# A nanobody against the loops of a RidA family protein

How does one grip a surface made almost entirely of loops? That was the problem at this site on a RidA family protein. Prolines and other nonpolar residues lay beside lysines, aspartates and exposed backbone, so a binder had to cover greasy patches while giving polar groups a substitute for the water it displaced.

The target sequence: MEYIRPGGQFVNPVPYSPAVKAGHLLFVAGTPALDKDGKVAVNDFTAQMNQVMENIGGVLKAAGVGWDRVVKVTVLLVRRQDFKEMNRIYATHFAPGKYPARTTAIVSSLPNPDFLLEIDCEAVVE

The starting nanobody: QVQLVESGGGLVQAEGSLRLSCLVSGDTLNANAEGWYRQAPGKQREFVARIVWFWRLYYADSVRGRFTISKDNSKKTLYLQMGSLQPEDTAVYYCRLLSSGEYWGQGTQVTVSS

Predicted structure:
Amino acid sequence: MEYIRPGGQFVNPVPYSPAVKAGHLLFVAGTPALDKDGKVAVNDFTAQMNQVMENIGGVLKAAGVGWDRVVKVTVLLVRRQDFKEMNRIYATHFAPGKYPARTTAIVSSLPNPDFLLEIDCEAVVE
Amino acid sequence: QVQLVESGGGLVQAEGSLRLSCLVSGDTLNANAEGWYRQAPGKQREFVARIVWFWRLYYADSVRGRFTISKDNSKKTLYLQMGSLQPEDTAVYYCRLLSSGEYWGQGTQVTVSS
Repeated sequence: MEYIRPGGQFVNPVPYSPAVKAGHLLFVAGTPALDKDGKVAVNDFTAQMNQVMENIGGVLKAAGVGWDRVVKVTVLLVRRQDFKEMNRIYATHFAPGKYPARTTAIVSSLPNPDFLLEIDCEAVVE
Repeated sequence: QVQLVESGGGLVQAEGSLRLSCLVSGDTLNANAEGWYRQAPGKQREFVARIVWFWRLYYADSVRGRFTISKDNSKKTLYLQMGSLQPEDTAVYYCRLLSSGEYWGQGTQVTVSS
């Protein structure tokens, strides 16, 4: 198994990896809407959704694949009303008729109370 | 409550190396970002390096390739490994933690002599 660590020079990092490659499968950890400054767009679902998709896209790119190789997605939402906007943005990352399998759940909270969503996924790599 | 204590600063000759340490005490369970900033005399504090959400690394262009940020969670210590130091790197270096609040250390002086 290969434990993906973009940036590469951690000593005793946190107890989970950004991604793990196991054979032909890539497992991408739950990814929140933090920008490069470590900030989140408080109460702005559209901005958070776009940031999450951008962040996962970066992990996929670092593994040499794109969204077209993703086979399973888990979407965790804090607010039921965000489901429609989530779908609208989500759909722009895939070709119609080629959507991965998905689980969507409404949860009571995420580790940071400002997070409106987190997404994880699995992809097929070479 | 979170407290940050820097150490490892000092006087070093150009092209030398130093490792700064920042001991983080208190509850850091929800930390969004941890990083290093510096302030030279008469200048504004500037970004040096940052870890966002435990693995996303960012560096100021002026230090990319020479400095490396890292974290040892078992020791609750954030590091900045500084190599190929130049006189322009002379500054007080501060560690910063961003979570529900923003926390800063007291700073440690780094002086690079020619």

Numbering runs sequentially along each chain, without an antibody scheme. Every structure and every change in binding here was predicted, and none was measured. Each step mutated the nanobody that was best so far, the incumbent.

## CDR2 and the edge of CDR3

We began with Trp53Met and Ser100Thr. In CDR2, Trp53 lay against the target's Pro32, Leu34 and Phe115, while Ser100 in CDR3 had no lasting contact. Predicted affinity stood about level with that of the incumbent, which stayed. Met53 kept Pro32 and Leu34 but lost Phe115, and Thr100 remained uninvolved. A flexible nonpolar chain apparently covered enough of this patch.

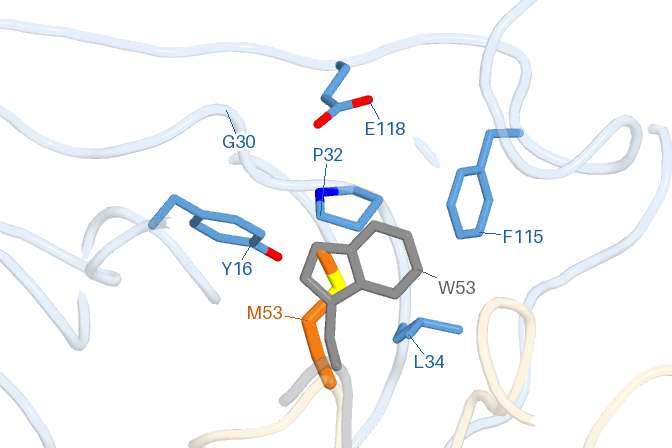
Trp53Met near target Pro32, Leu34 and Phe115, with the old side chain gray, the new one orange and the target's residues blue. Each close-up shows one of several predicted models, with close polar atoms joined by dashes; the description keeps to bonds found in a majority of the models.

Next came Trp55Val with Tyr58Gln, both in CDR2. Trp55 rested on the target's Pro6, Pro18 and Val59, and Tyr58 on its Lys36. Introducing the pair was predicted to lower binding sharply, and the variant could not be placed reliably. Losing broad aromatic surfaces was a plausible cause, though I could not divide the blame.

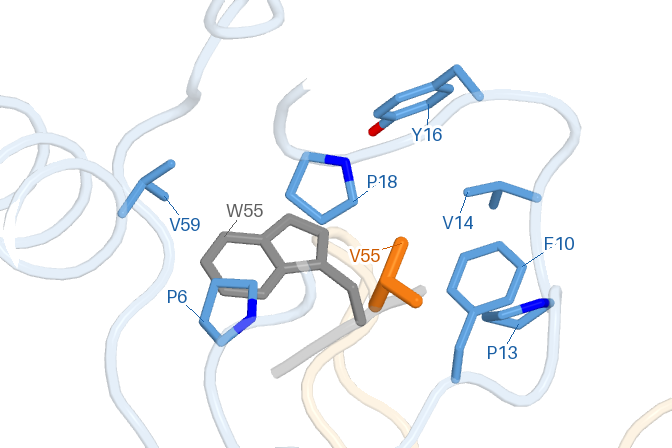
Trp55Val among target Pro6, Phe10, Pro13, Val14, Tyr16, Pro18 and Val59.

The following step combined Tyr58Ser, removing the ring beside target Lys36, with Arg96Lys, at a CDR3 residue that only grazed target Asp37. Modelled engagement of the target waned, and no dependable arrangement emerged. Serine may have been too short to cover the lysine's hydrocarbon stem, but the CDR3 mutation could also have contributed.

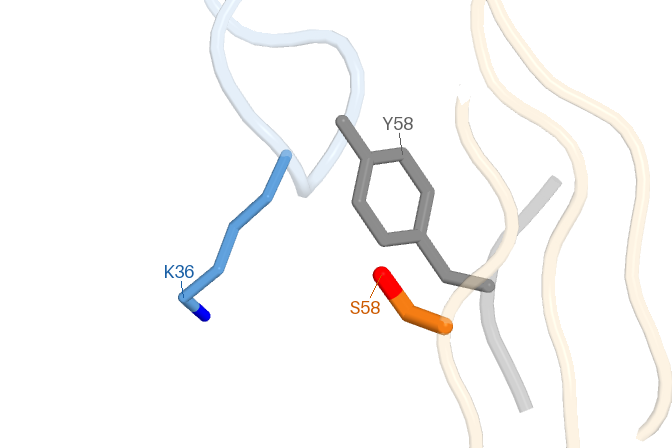
Tyr58Ser beside target Lys36.

Then we tried Phe54Tyr, adding a hydroxyl to a CDR2 ring that touched the target's Val14, Tyr16 and Pro18. Computed affinity was roughly maintained, so the incumbent remained. Tyr54 held Val14 and Tyr16 and let go of Pro18, suggesting that the proline contact was dispensable and that a polar group was tolerable here.

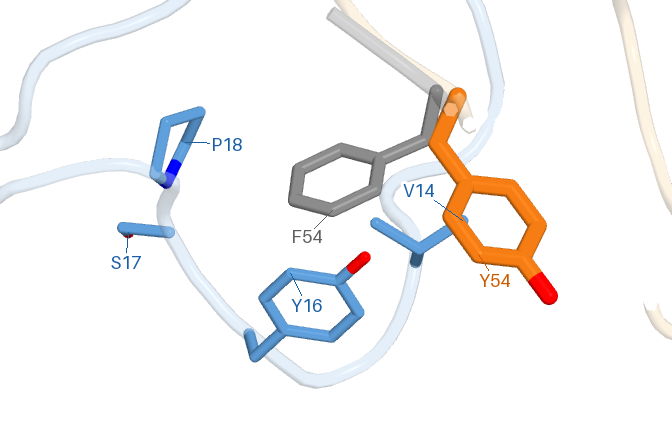
Phe54Tyr near target Val14, Tyr16, Ser17 and Pro18.

Leu98Phe enlarged a CDR3 side chain that sat against target Gly38. Predicted affinity fell below that of the incumbent. Phe98 still met Gly38 and also reached target Lys39, so the contacts did not explain the loss. Touching more of a target does not guarantee a better fit.

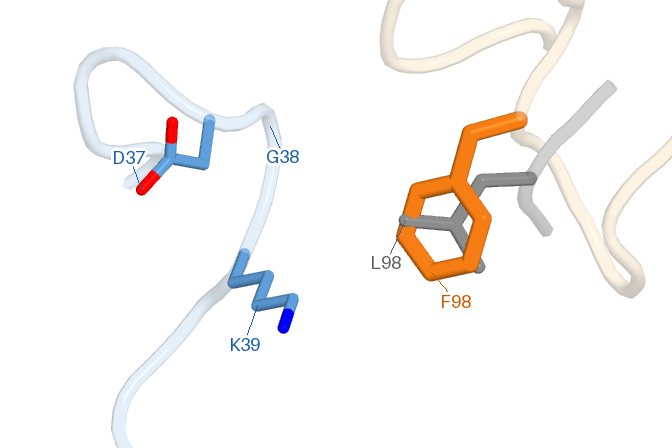
Leu98Phe alongside target Asp37, Gly38 and Lys39.

## The CDR2 tip and its flanks

Arg50Asp arrived together with Phe54Leu. Arg50 in CDR2 lay along target Asp37, formed a salt bridge with it and hydrogen-bonded to the backbone of target Lys36; Phe54 covered target Val14, Tyr16 and Pro18. These mutations were expected to weaken binding greatly, and the complex had no trustworthy geometry. Facing one carboxylate with another probably hurt, although leucine's share was unknown.

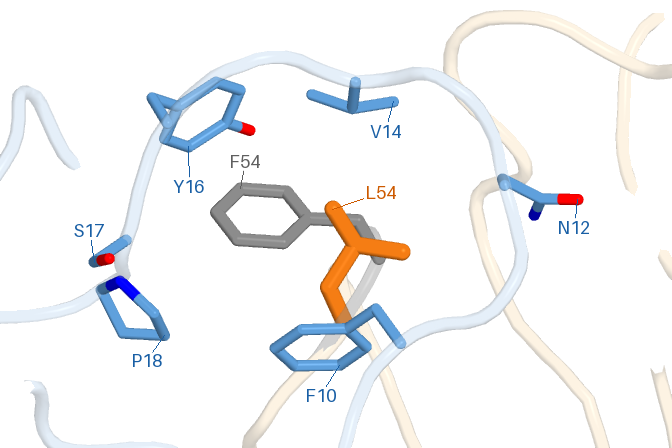
Phe54Leu near target Phe10, Asn12, Val14, Tyr16, Ser17 and Pro18.

We returned to Trp53Met, now alone, replacing the indole on target Pro32, Leu34 and Phe115. Predicted engagement persisted essentially unchanged, and we kept the incumbent. Methionine again retained Pro32 and Leu34 without Phe115. With the mutation isolated, I could infer more firmly that this position did not need a ring.

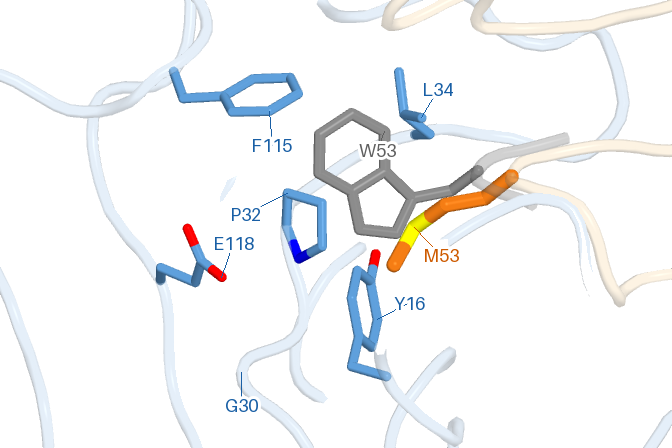
Trp53Met with target Tyr16, Gly30, Pro32, Leu34, Phe115 and Glu118.

Another step paired Ala33Lys with Trp55Leu. Ala33 in CDR1 just brushed the target's Asp37 and Gly38, while Trp55 spanned its Pro6, Pro18 and Val59. Computed affinity worsened severely, leaving the binder's position uncertain. Lysine might have been crowded despite the nearby acid, or leucine might have been a poor substitute for the flat indole.

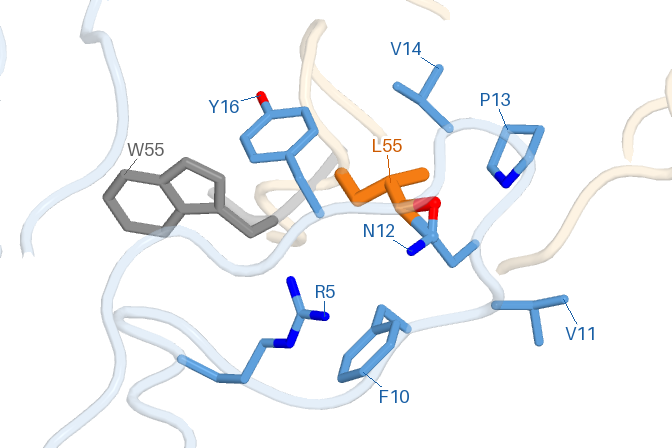
Trp55Leu near target Arg5, Phe10, Val11, Asn12, Pro13, Val14 and Tyr16.

Phe54His put a smaller, more polar ring where phenylalanine had met target Val14, Tyr16 and Pro18. Predicted affinity stood above that of the incumbent, and this variant took its place. His54 kept Val14 and Tyr16. Its neighbor Trp55 left target Val59 and gained target Phe10, Val14 and Tyr16. Tyrosine had also released Pro18, without benefit, so the likelier explanation was that the compact imidazole let the tryptophan settle differently.

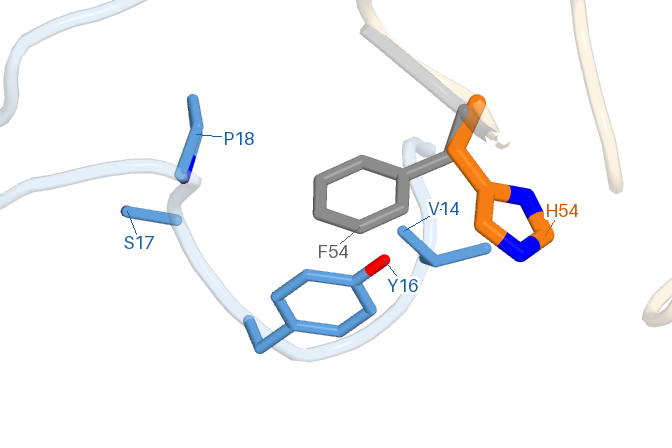
Phe54His near target Val14, Tyr16, Ser17 and Pro18.

With His54 carried forward, we tried Leu57Ser. In the incumbent, this CDR2 leucine nestled against the target's Gly7 and Phe10. Introducing serine was predicted to lower binding steeply, and no convincing complex was found. Since the mutation came alone, the loss belonged to this position, probably because a short polar side chain could not shield the target's phenyl ring from water.

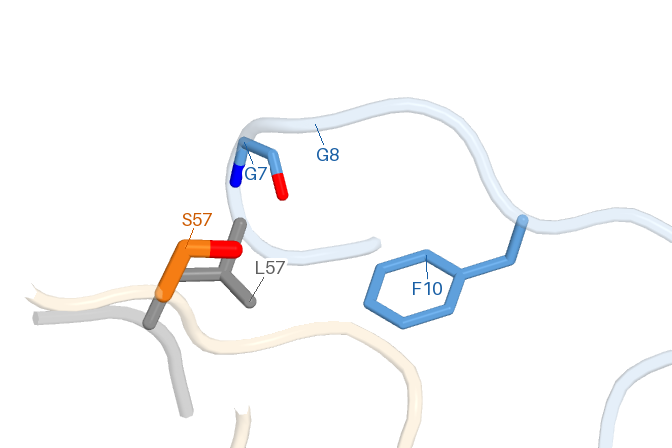
Leu57Ser, laid onto the earlier design's pose, near target Gly7, Gly8 and Phe10.

Trp53Asp and Trp55Tyr then replaced both CDR2 tryptophans. Trp53 covered target Pro32, Leu34 and Phe115; Trp55 now lay among target Arg5, Pro6, Phe10, Pro13, Val14, Tyr16 and Pro18. Modelled engagement waned drastically, with no clear binding mode. A charge may have been costly on the patch that had accepted methionine, and tyrosine may have underfilled the other site.

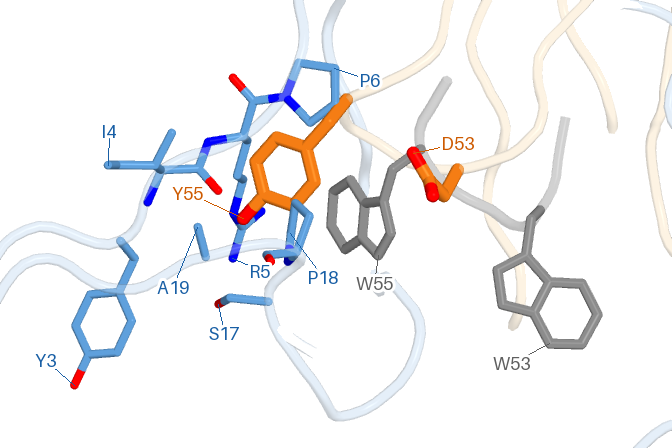
Trp55Tyr and Trp53Asp, laid onto the earlier design's pose, with target Tyr3, Ile4, Arg5, Pro6, Ser17, Pro18 and Ala19.

## CDR1 and the base of CDR2

In CDR1 we made Asn32Ser and Ala33Pro. Asn32 leaned on target Leu34 and hydrogen-bonded to target Asn112, while Ala33 skimmed target Asp37 and Gly38. Predicted affinity worsened markedly, and the placement became unreliable. Serine may have fallen short of the hydrogen bond, while proline, which restricts the backbone and lacks an amide hydrogen, may have distorted the fold.

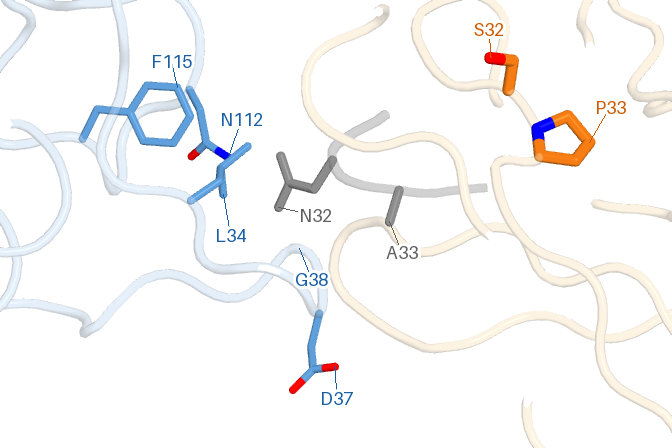
Asn32Ser and Ala33Pro, laid onto the earlier design's pose, near target Leu34, Asp37, Gly38, Asn112 and Phe115.

Ala33Pro was then combined with Tyr58Ser, altering the light touch on target Asp37 and Gly38 and the ring against target Lys36. Computed affinity stood far below that of the incumbent, without a credible bound structure. Each mutation had appeared in an unfavorable pair before, which made both suspect without isolating either.

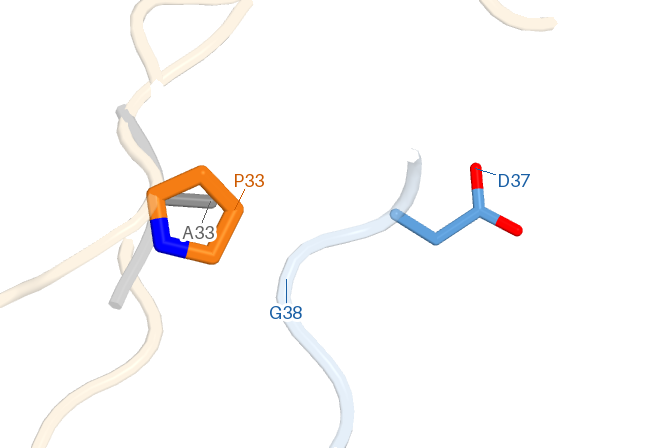
Ala33Pro beside target Asp37 and Gly38.

Arg50Gln with Tyr58Ser addressed that same target loop, where Arg50 bound Asp37 and the Lys36 backbone, and Tyr58 lay against Lys36. Introducing them was expected to reduce binding substantially, and the new contacts could not be assigned. Glutamine can donate hydrogen bonds but cannot form a salt bridge, so the loop plausibly lost its charge partner as well as its aromatic cover.

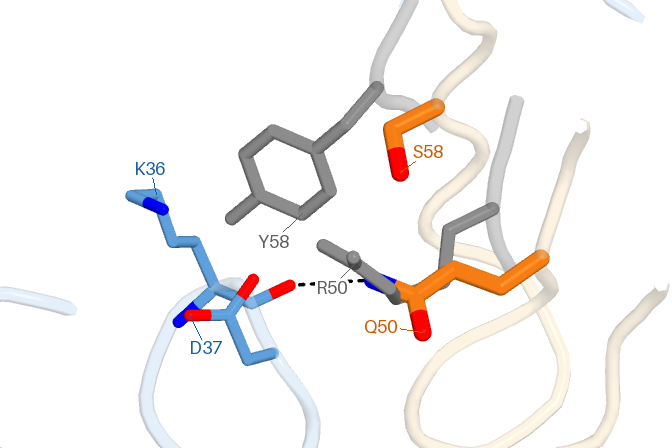
Arg50Gln and Tyr58Ser facing target Lys36 and Asp37.

Arg50Tyr, by itself, replaced the side chain that paired with target Asp37 and hydrogen-bonded to the target's Lys36 backbone. Predicted engagement waned dramatically, and the nanobody found no well-defined position. Here the loss could be assigned to position 50. Bulk and a hydroxyl apparently could not replace arginine's positive charge and hydrogen-bonding geometry.

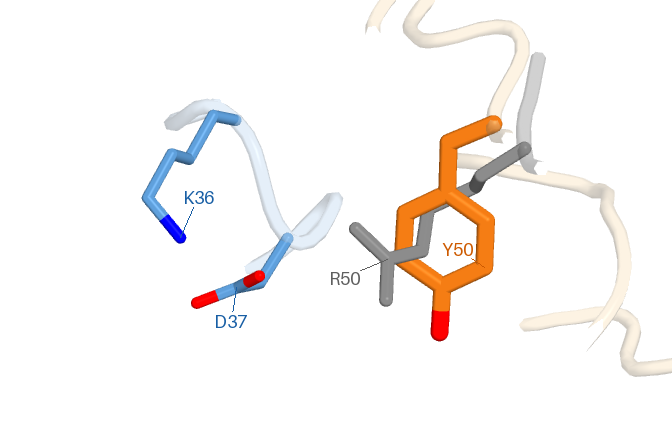
Arg50Tyr facing target Lys36 and Asp37.

We also tried Asn32Leu with Arg50Gln. Asn32 had met target Leu34 and Asn112, and Arg50 target Lys36 and Asp37. Modelled affinity worsened greatly, again with no secure placement. Leucine's side chain cannot hydrogen-bond, but removing the arginine might have been enough, so this step said little about position 32 itself.

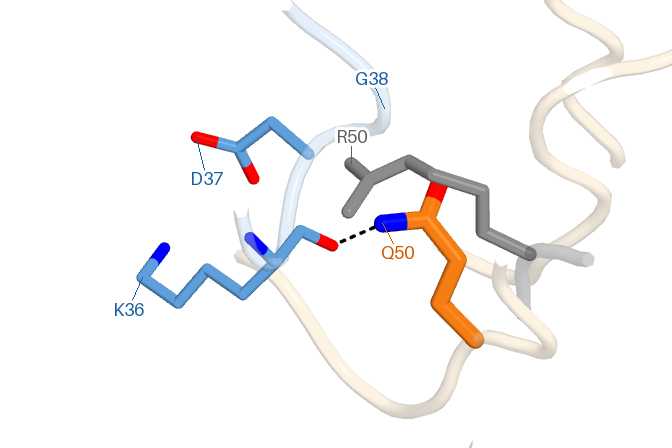
Arg50Gln near target Lys36, Asp37 and Gly38.

Asn30Phe and Ala31Ile changed two CDR1 residues that had no persistent contact with the target. Predicted affinity stood far above that of the incumbent, and the variant replaced it. Phe30 lay against target Asn112 and Pro113, while Ile31 remained out of contact. Elsewhere, the binder's Val52 picked up target Leu34, and its Asn73 gained target Pro13 while losing a backbone hydrogen bond to target Val11. Aromatic rings stack well on proline, which made Phe30 an attractive explanation, but Ile31 might have helped shape the loop, and neither was tested alone.

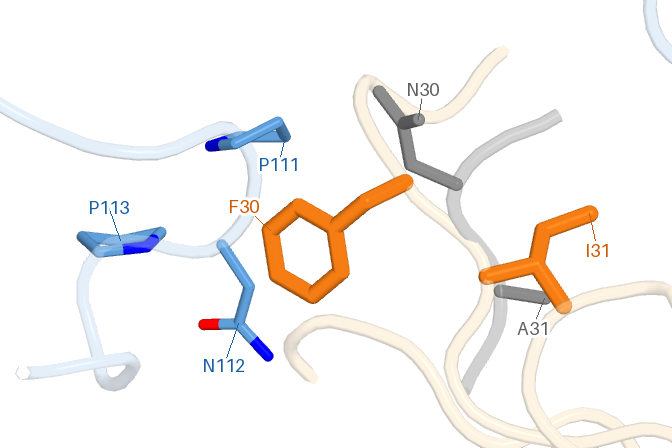
Asn30Phe and Ala31Ile near target Pro111, Asn112 and Pro113.

## What this target wants

The best design carried Asn30Phe, Ala31Ile and Phe54His. It was predicted to bind far better than the starting nanobody, with a confidently modelled interface.

Its sequence: QVQLVESGGGLVQAEGSLRLSCLVSGDTLFINAEGWYRQAPGKQREFVARIVWHWRLYYADSVRGRFTISKDNSKKTLYLQMGSLQPEDTAVYYCRLLSSGEYWGQGTQVTVSS

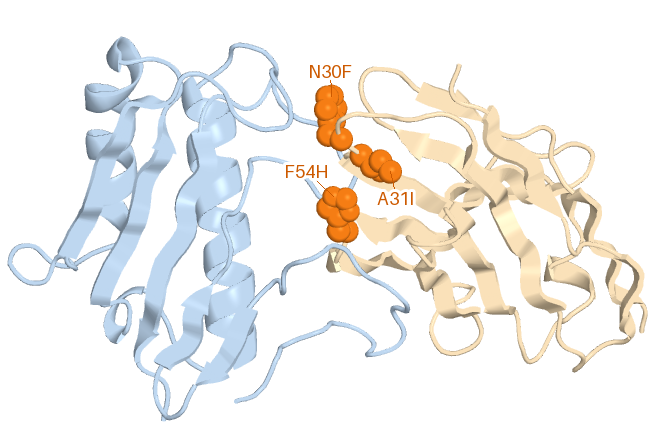
The final complex, with the target pale blue, the binder pale orange and the side chains that differ from the start as orange spheres.

The predictions favored keeping the binder's Arg50 opposite target Asp37 and a nonpolar Leu57 against target Phe10. Single mutations gave the clearest evidence for both. At binder position 54 they preferred compact histidine to phenylalanine or tyrosine, and at 53 they accepted tryptophan or methionine over target Pro32 and Leu34. In CDR1 they favored Phe30 and Ile31 together, with the ring reaching target Pro113.

They also supported keeping the binder's broad Trp55, aromatic Tyr58, hydrogen-bonding Asn32 and small Ala33, although these were only ever changed in pairs. Other contacts went untested, including the hydrogen bonds from binder Arg56 to target Asn55 and the Leu34 backbone, and those from framework residues 71 to 74 to target Val11 and Asn12.

The predictions argued against removing the positive charge at binder position 50, putting serine at 57 or enlarging 98 to phenylalanine and, less certainly, against an acid at 53 or a proline or lysine at 33. Overall, they favored rings and nonpolar chains on the target's proline-rich patches, with an arginine holding its charged loop.